The target is a bacterial HicB family antitoxin.

Target sequence: MVERRKPGTRPRGARVSINVRVPLDHHAVYTRHAEELGIPLGSWVALQLADAQNLPVPAYIEEELRRAQARRDAEDSRQELPMPRTA

Starting binder sequence: STTTTKAIVDYILPPEKAEEMRAMYRKMAEAAEDEDTALIYQAIIITITLVGVPILESGKPYRVREEITITRDEDGDIEIDIDIDVEPIENQ

Backbone model:
Amino acid sequence: MVERRKPGTRPRGARVSINVRVPLDHHAVYTRHAEELGIPLGSWVALQLADAQNLPVPAYIEEELRRAQARRDAEDSRQELPMPRTA
Amino acid sequence: STTTTKAIVDYILPPEKAEEMRAMYRKMAEAAEDEDTALIYQAIIITITLVGVPILESGKPYRVREEITITRDEDGDIEIDIDIDVEPIENQ
Repeated sequence: MVERRKPGTRPRGARVSINVRVPLDHHAVYTRHAEELGIPLGSWVALQLADAQNLPVPAYIEEELRRAQARRDAEDSRQELPMPRTA
Repeated sequence: STTTTKAIVDYILPPEKAEEMRAMYRKMAEAAEDEDTALIYQAIIITITLVGVPILESGKPYRVREEITITRDEDGDIEIDIDIDVEPIENQ
């Protein structure tokens, strides 16, 4: 049985998972910042940690940032709600 | 099947001290005698970085209480759980 592993995700040796529970009002601040950038909250947190440790931005986050910017550019060019089409 | 290390940490975080405290805990992590102790200090650095964001908005020092749980499984995978509770402090 294949466990729904995503294509392009490769297991590495030992992995570290970090889970952080924060006060609700802090979560709201972090969420607002992530929404402004258009990336997932977890990626925004990783970005803050990389910056605080003077580490390079992880490549997957750079891709997310590029995709978010492309969405904003497309929205600036096209400010219409999607309309259903009779096909 | 798993091993668990827990730490409960309580400290004062003034907004102007975040970088200094991170540097201190980084040195302590480097000097730590075992991997779990080093990970506890790294978790504290993470907490200071995250709490530092709303602290700058408030301008007040915070009392930070956090519980850090490090779980290791038999495959060597590590899970770090950080539970952060804060209380702003009036300047004294």

Every structure and effect described here comes from a computational model of the complex, not from measurement.

## Trial 1

With Glu79→Ile/Asp81→Gln, the binder is predicted to bind about as tightly as the starting design, which remains the running best. Both positions lie on the binder's third strand, which pairs with a target strand, and both originally hydrogen-bond to target Asn19. Ile79 gives up its bond, while Gln81 bonds to the Asn19 backbone.

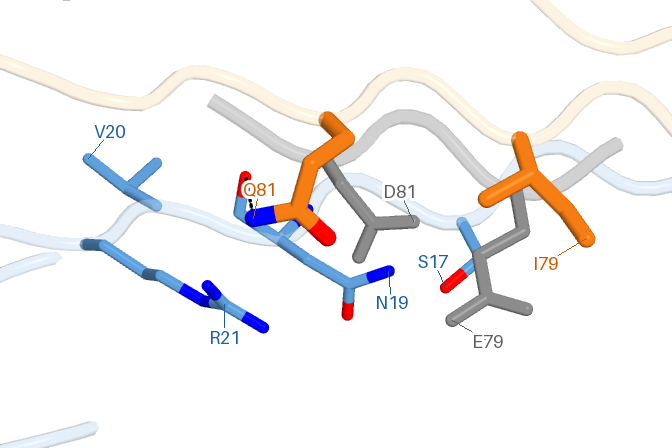
Glu79→Ile/Asp81→Gln near target Ser17, Asn19 and Arg21, with old side chains gray, new ones orange and target residues blue. In every panel, a dashed line is a polar contact in that particular model; the description keeps to bonds found in a majority of the models.

## Trial 2

Ile80→Val/Val86→Thr is predicted to bind more tightly and becomes the running best. Val80 keeps the backbone bonds to target Ser17 and Asn19 but loses packing against Val16 and Ile18. At position 86, threonine's hydroxyl adds a hydrogen bond to an existing contact with target His26. That bond could explain the gain, though neither swap is tried alone.

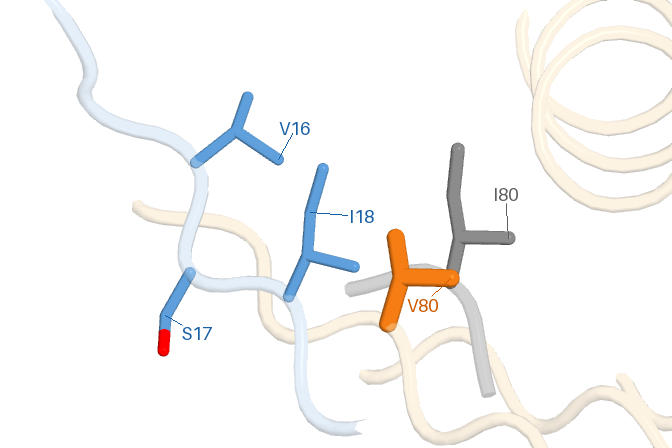
Ile80→Val beside target Val16, Ser17 and Ile18.

## Trial 3

Leu50→Arg is predicted to bind much more weakly and is dropped. Leu50, on the binder's second helix, rests against target Val20 and hydrogen-bonds through its backbone to target Tyr30. The variant has no reliable docked structure, but a long, charged side chain probably fits poorly in this hydrophobic spot.

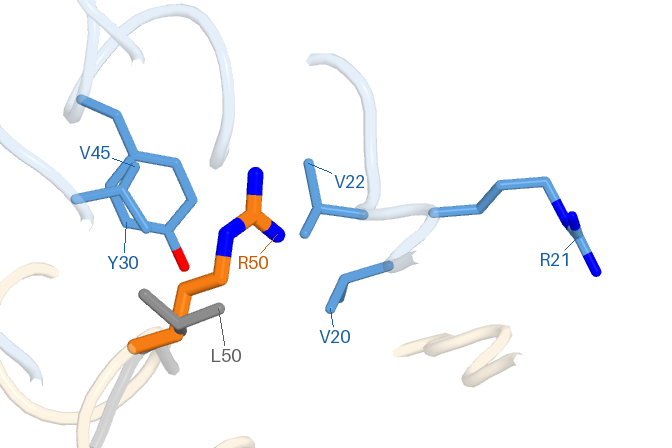
Leu50→Arg, laid onto the earlier design's pose, with target Val20, Val22, Tyr30 and Val45.

## Trial 4

Glu79→Val leaves predicted binding essentially unchanged, so the running best stands. Valine only grazes target Ser17 and Asn19. As in the first trial, losing the glutamate's hydrogen bond to Asn19 has no evident cost, suggesting that it contributes little.

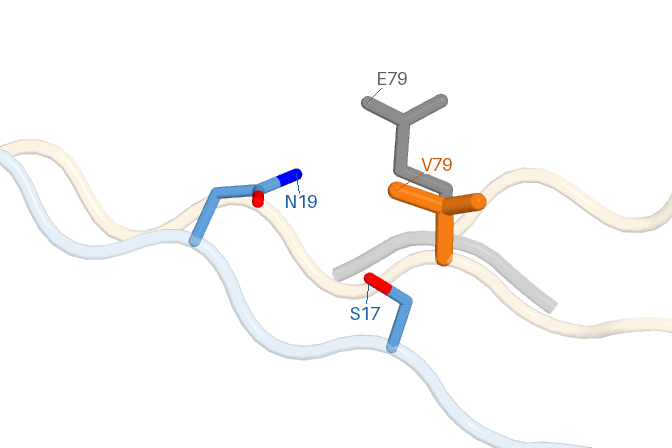
Glu79→Val next to target Ser17 and Asn19.

## Trial 5

The triple swap Leu50→Pro/Glu57→Met/Ile82→Val is predicted to bind far more weakly and is discarded. The model cannot place it with confidence. Proline may distort the second helix, methionine cannot replace Glu57's salt bridge to target Arg32, and valine offers target Val20 less surface than Ile82 does. Their separate effects are unknown.

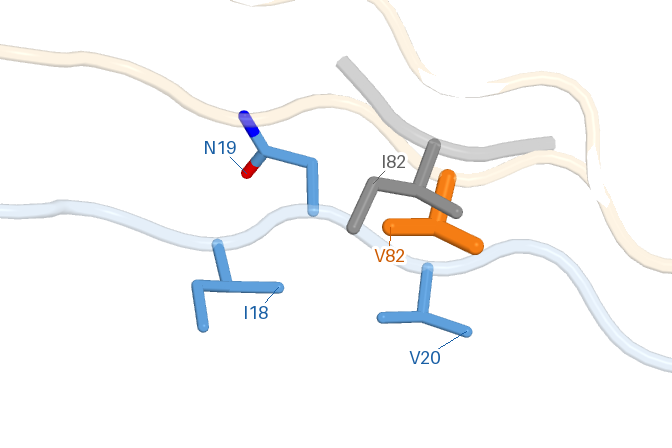
Ile82→Val alongside target Ile18, Asn19 and Val20.

## Trial 6

Gly76→Tyr makes no appreciable difference to predicted binding and is not kept. At the start of the third strand, glycine just brushes target Ala14, and tyrosine adds only glancing contacts with target Arg5, Lys6 and Gly13. The ring seems to find no pocket. Binder Asp77 also loses its hydrogen bond to the backbone of target Arg15.

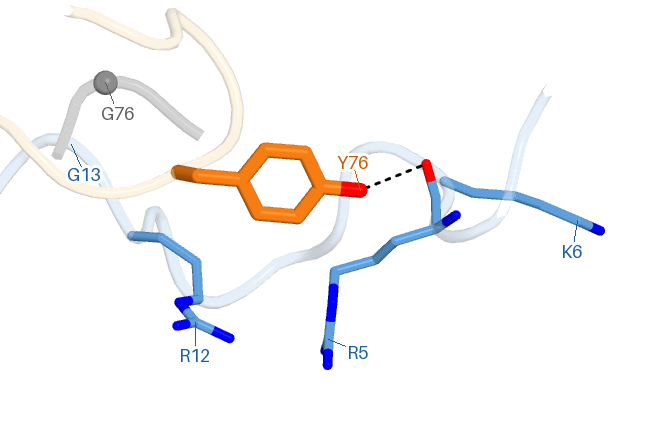
Gly76→Tyr near target Arg5, Lys6, Arg12 and Gly13, with the old binder laid onto the new pose.

## Trial 7

After Asp77→Glu, predicted binding is again about level with the running best, which stays. The longer acid hardly reaches target Arg15 and loses the bond to its backbone. That bond may be dispensable, or offset by a new one from binder Arg26 to the backbone of target Ala52.

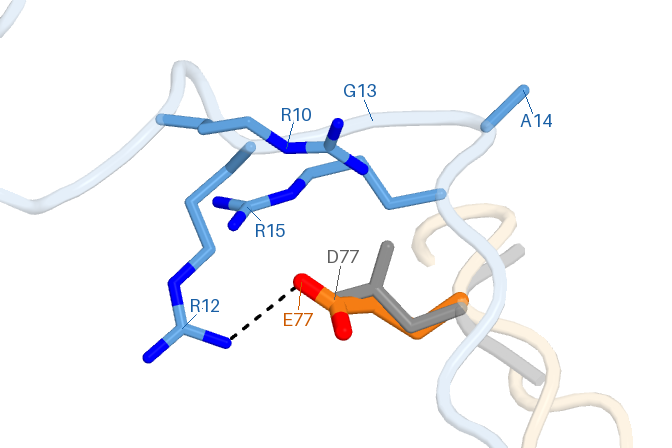
Asp77→Glu with target Arg10, Arg12, Ala14 and Arg15.

## Trial 8

Leu50→Met/Ile82→Leu is predicted to bind much more weakly and is set aside. Met50 lies against target Tyr30 and Val45 instead of Val20, and binder Ile84 loses contact with target Pro23. Leu82 retains isoleucine's backbone bonds to target Asn19 and Arg21 and its packing against Val20. These modest shifts do not readily explain so large a loss.

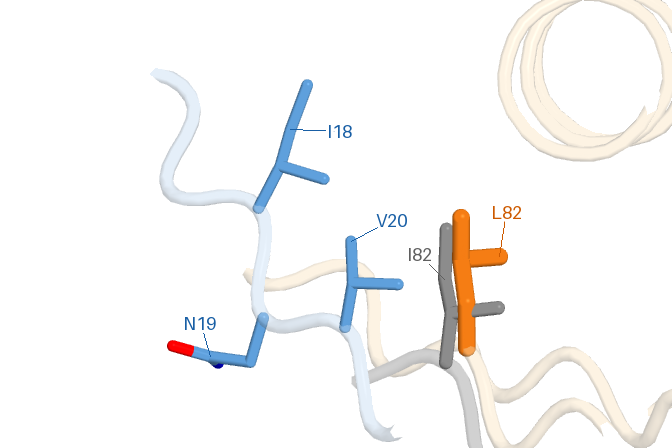
Ile82→Leu beside target Ile18, Asn19 and Val20.

## Trial 9

Carrying Val53→Pro/Val80→Glu, the binder is predicted to bind far more weakly, and neither swap is retained. No dependable complex emerges. Proline replaces a helix residue that touches target Trp44, while glutamate brings charge near the hydrophobic target residues Val16 and Ile18. Either could be responsible.

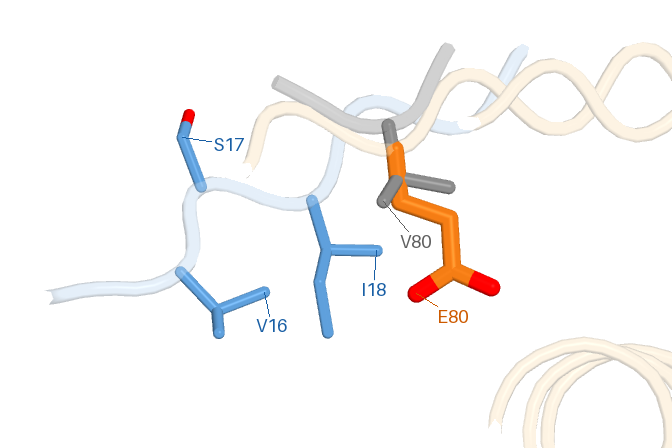
Val80→Glu near target Val16, Ser17 and Ile18.

## Trial 10

Pro54→Val is predicted to bind more tightly, making it the new running best. Valine meets the same target residues as proline: His26, Val29 and Tyr30. Binder Leu50 and Val53 now pack against that tyrosine too. Restoring a backbone NH may let the second helix settle more snugly against the target.

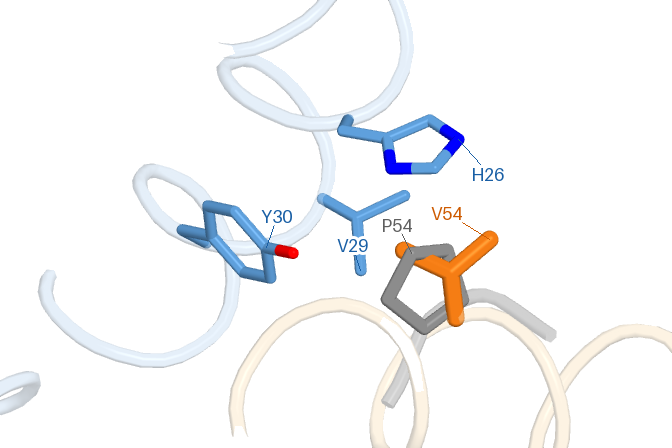
Pro54→Val facing target His26, Val29 and Tyr30.

## Trial 11

Arg22→Gln/Val54→Leu/Asp81→Ile is predicted to bind more weakly and is not carried forward. Gln22, on the first helix, largely loses arginine's contact with target Ala52. Leu54 no longer packs against target Tyr30, and Ile81 trades the hydrogen bond to target Asn19 for contact with Arg21. Leucine may fit less well than valine, but the swaps cannot be separated.

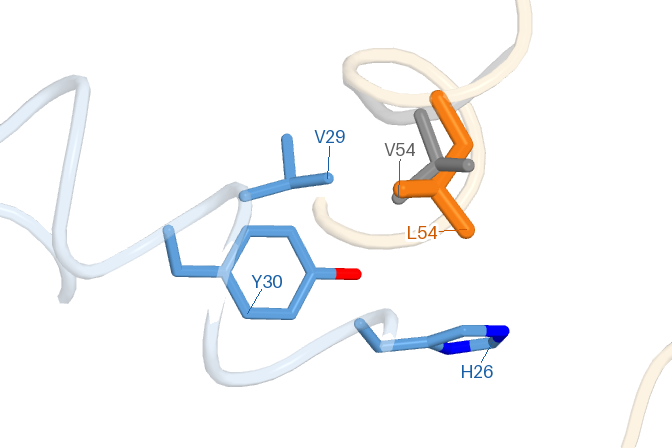
Val54→Leu with target His26, Val29 and Tyr30.

## Trial 12

For Ile46→Gln/Glu57→Arg, predicted binding is much weaker, and the running best holds. Both swaps lie on the second helix. Ile46 spans target Ile18 and Leu49, whereas polar glutamine reaches only Leu49. Arg57 forfeits the salt bridge to target Arg32 and the hydrogen bond to His33, making no lasting contact. Lost hydrophobic packing and charge repulsion may both contribute.

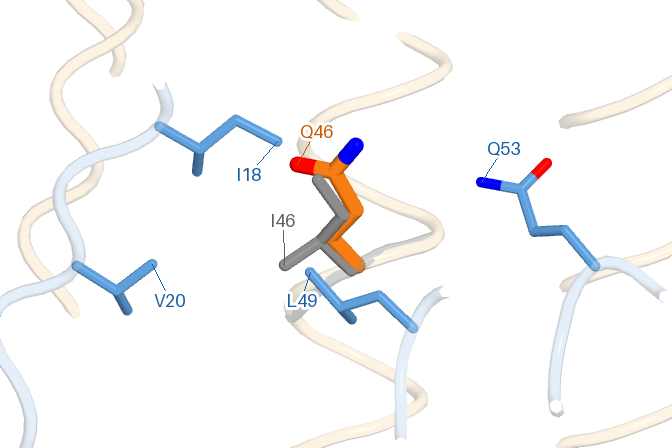
Ile46→Gln among target Ile18, Val20, Leu49 and Gln53.

## Trial 13

Arg22→Ile/Val80→Ile/Asp81→Asn is predicted to bind more tightly and takes over as the running best. Ile22 scarcely touches target Ala52. The restored Ile80 keeps the backbone bonds and packs against target Ile18, as Val80 also does by this stage. Asn81 preserves the hydrogen bond to target Asn19 without a charge. The contacts offer no clear reason for the gain.

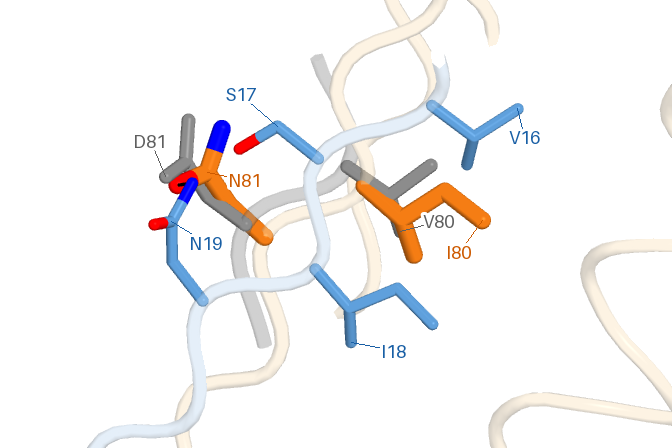
Val80→Ile/Asp81→Asn along target Val16, Ser17, Ile18 and Asn19.

## Trial 14

With Leu50→Tyr, the binder is predicted to bind more weakly, so leucine stays. The ring adds contacts with target Val20 and Val22 to those with Tyr30 and Val45, but binder Val51 loses touch with target His26. Despite its wider reach, tyrosine probably fits this site less well.

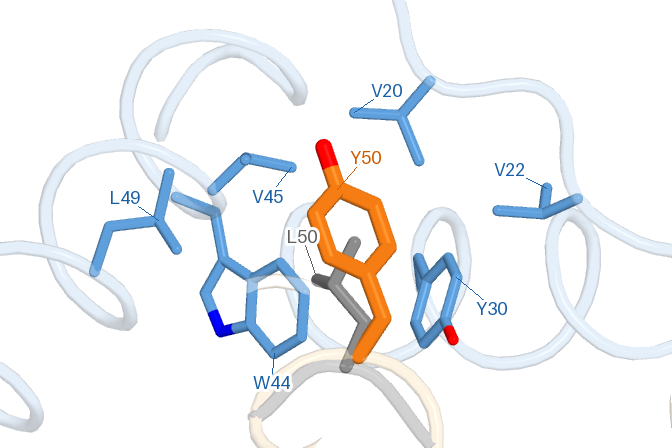
Leu50→Tyr surrounded by target Val20, Val22, Tyr30, Trp44, Val45 and Leu49.

## Trial 15

Glu57→Lys weakens predicted binding and is dropped. Lysine loses the salt bridge to target Arg32 and only skims His33, to which glutamate hydrogen-bonds. This lone swap suggests that the site prefers an acid, consistent with the losses in variants carrying methionine or arginine here.

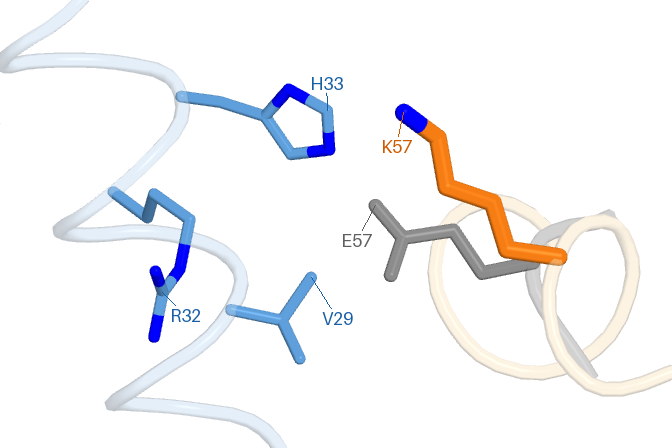
Glu57→Lys opposite target Val29, Arg32 and His33.

## Trial 16

Ile82→Tyr is predicted to bind far more weakly and is not adopted. The backbone bonds and the contact with target Val20 persist. However, the ring now lies against target Ile18, which binder Ile46 no longer reaches. Tyrosine seems to disrupt the packing where the binder's strand and helix meet.

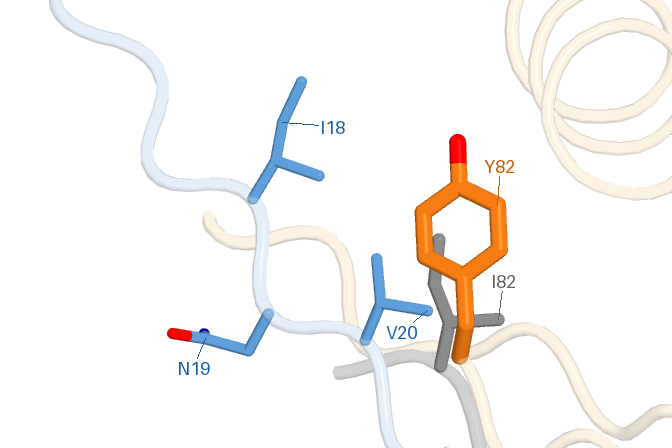
Ile82→Tyr beside target Ile18, Asn19 and Val20.

## The final design

The best design overall comes from trial 13. It carries Arg22→Ile/Pro54→Val/Asp81→Asn/Val86→Thr, with position 80 back at isoleucine. It is predicted to bind much more tightly than the starting design, and its interface is modelled with confidence.

Final sequence: STTTTKAIVDYILPPEKAEEMIAMYRKMAEAAEDEDTALIYQAIIITITLVGVVILESGKPYRVREEITITRDEDGDIEINIDIDTEPIENQ

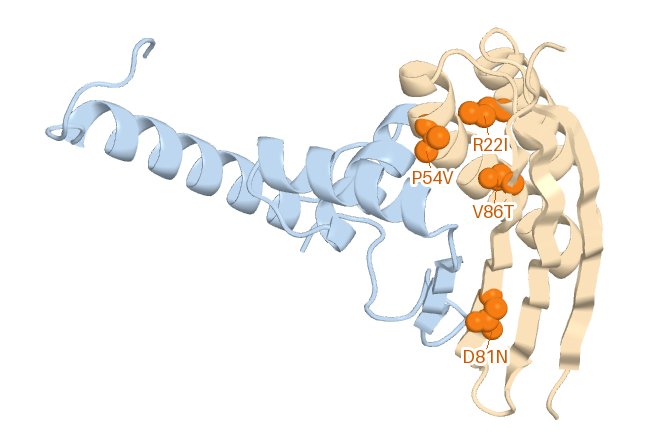
The final complex, with the target pale blue, the binder pale orange and side chains that differ from the start as orange spheres.

## What this target wants

The predictions favor a binder strand whose positions 78, 80, 82 and 84 pair through the backbone with target Arg15 to Arg21 and carry branched hydrophobic side chains. Every variant that replaces Ile82 fares much worse, though only tyrosine is tried alone. Designs with a hydrogen-bonding residue at 81, facing target Asn19, and threonine at 86, facing target His26, do well. Positions 76, 77 and 79 tolerate the swaps tried.

On the second helix, the predictions favor aliphatic side chains: Ile46 against target Ile18 and Leu49, Leu50 against Tyr30 and Val45, Val53 against Tyr30 and Trp44, and Val54 against His26, Val29 and Tyr30. An acid at 57 complements target Arg32 and His33. They argue against aromatic rings at 50 and 82, positive charge at 50 and 57, and proline at 54. Proline elsewhere on this helix and polar side chains at 46 or 80 also look unfavorable, though these appear only in combined swaps.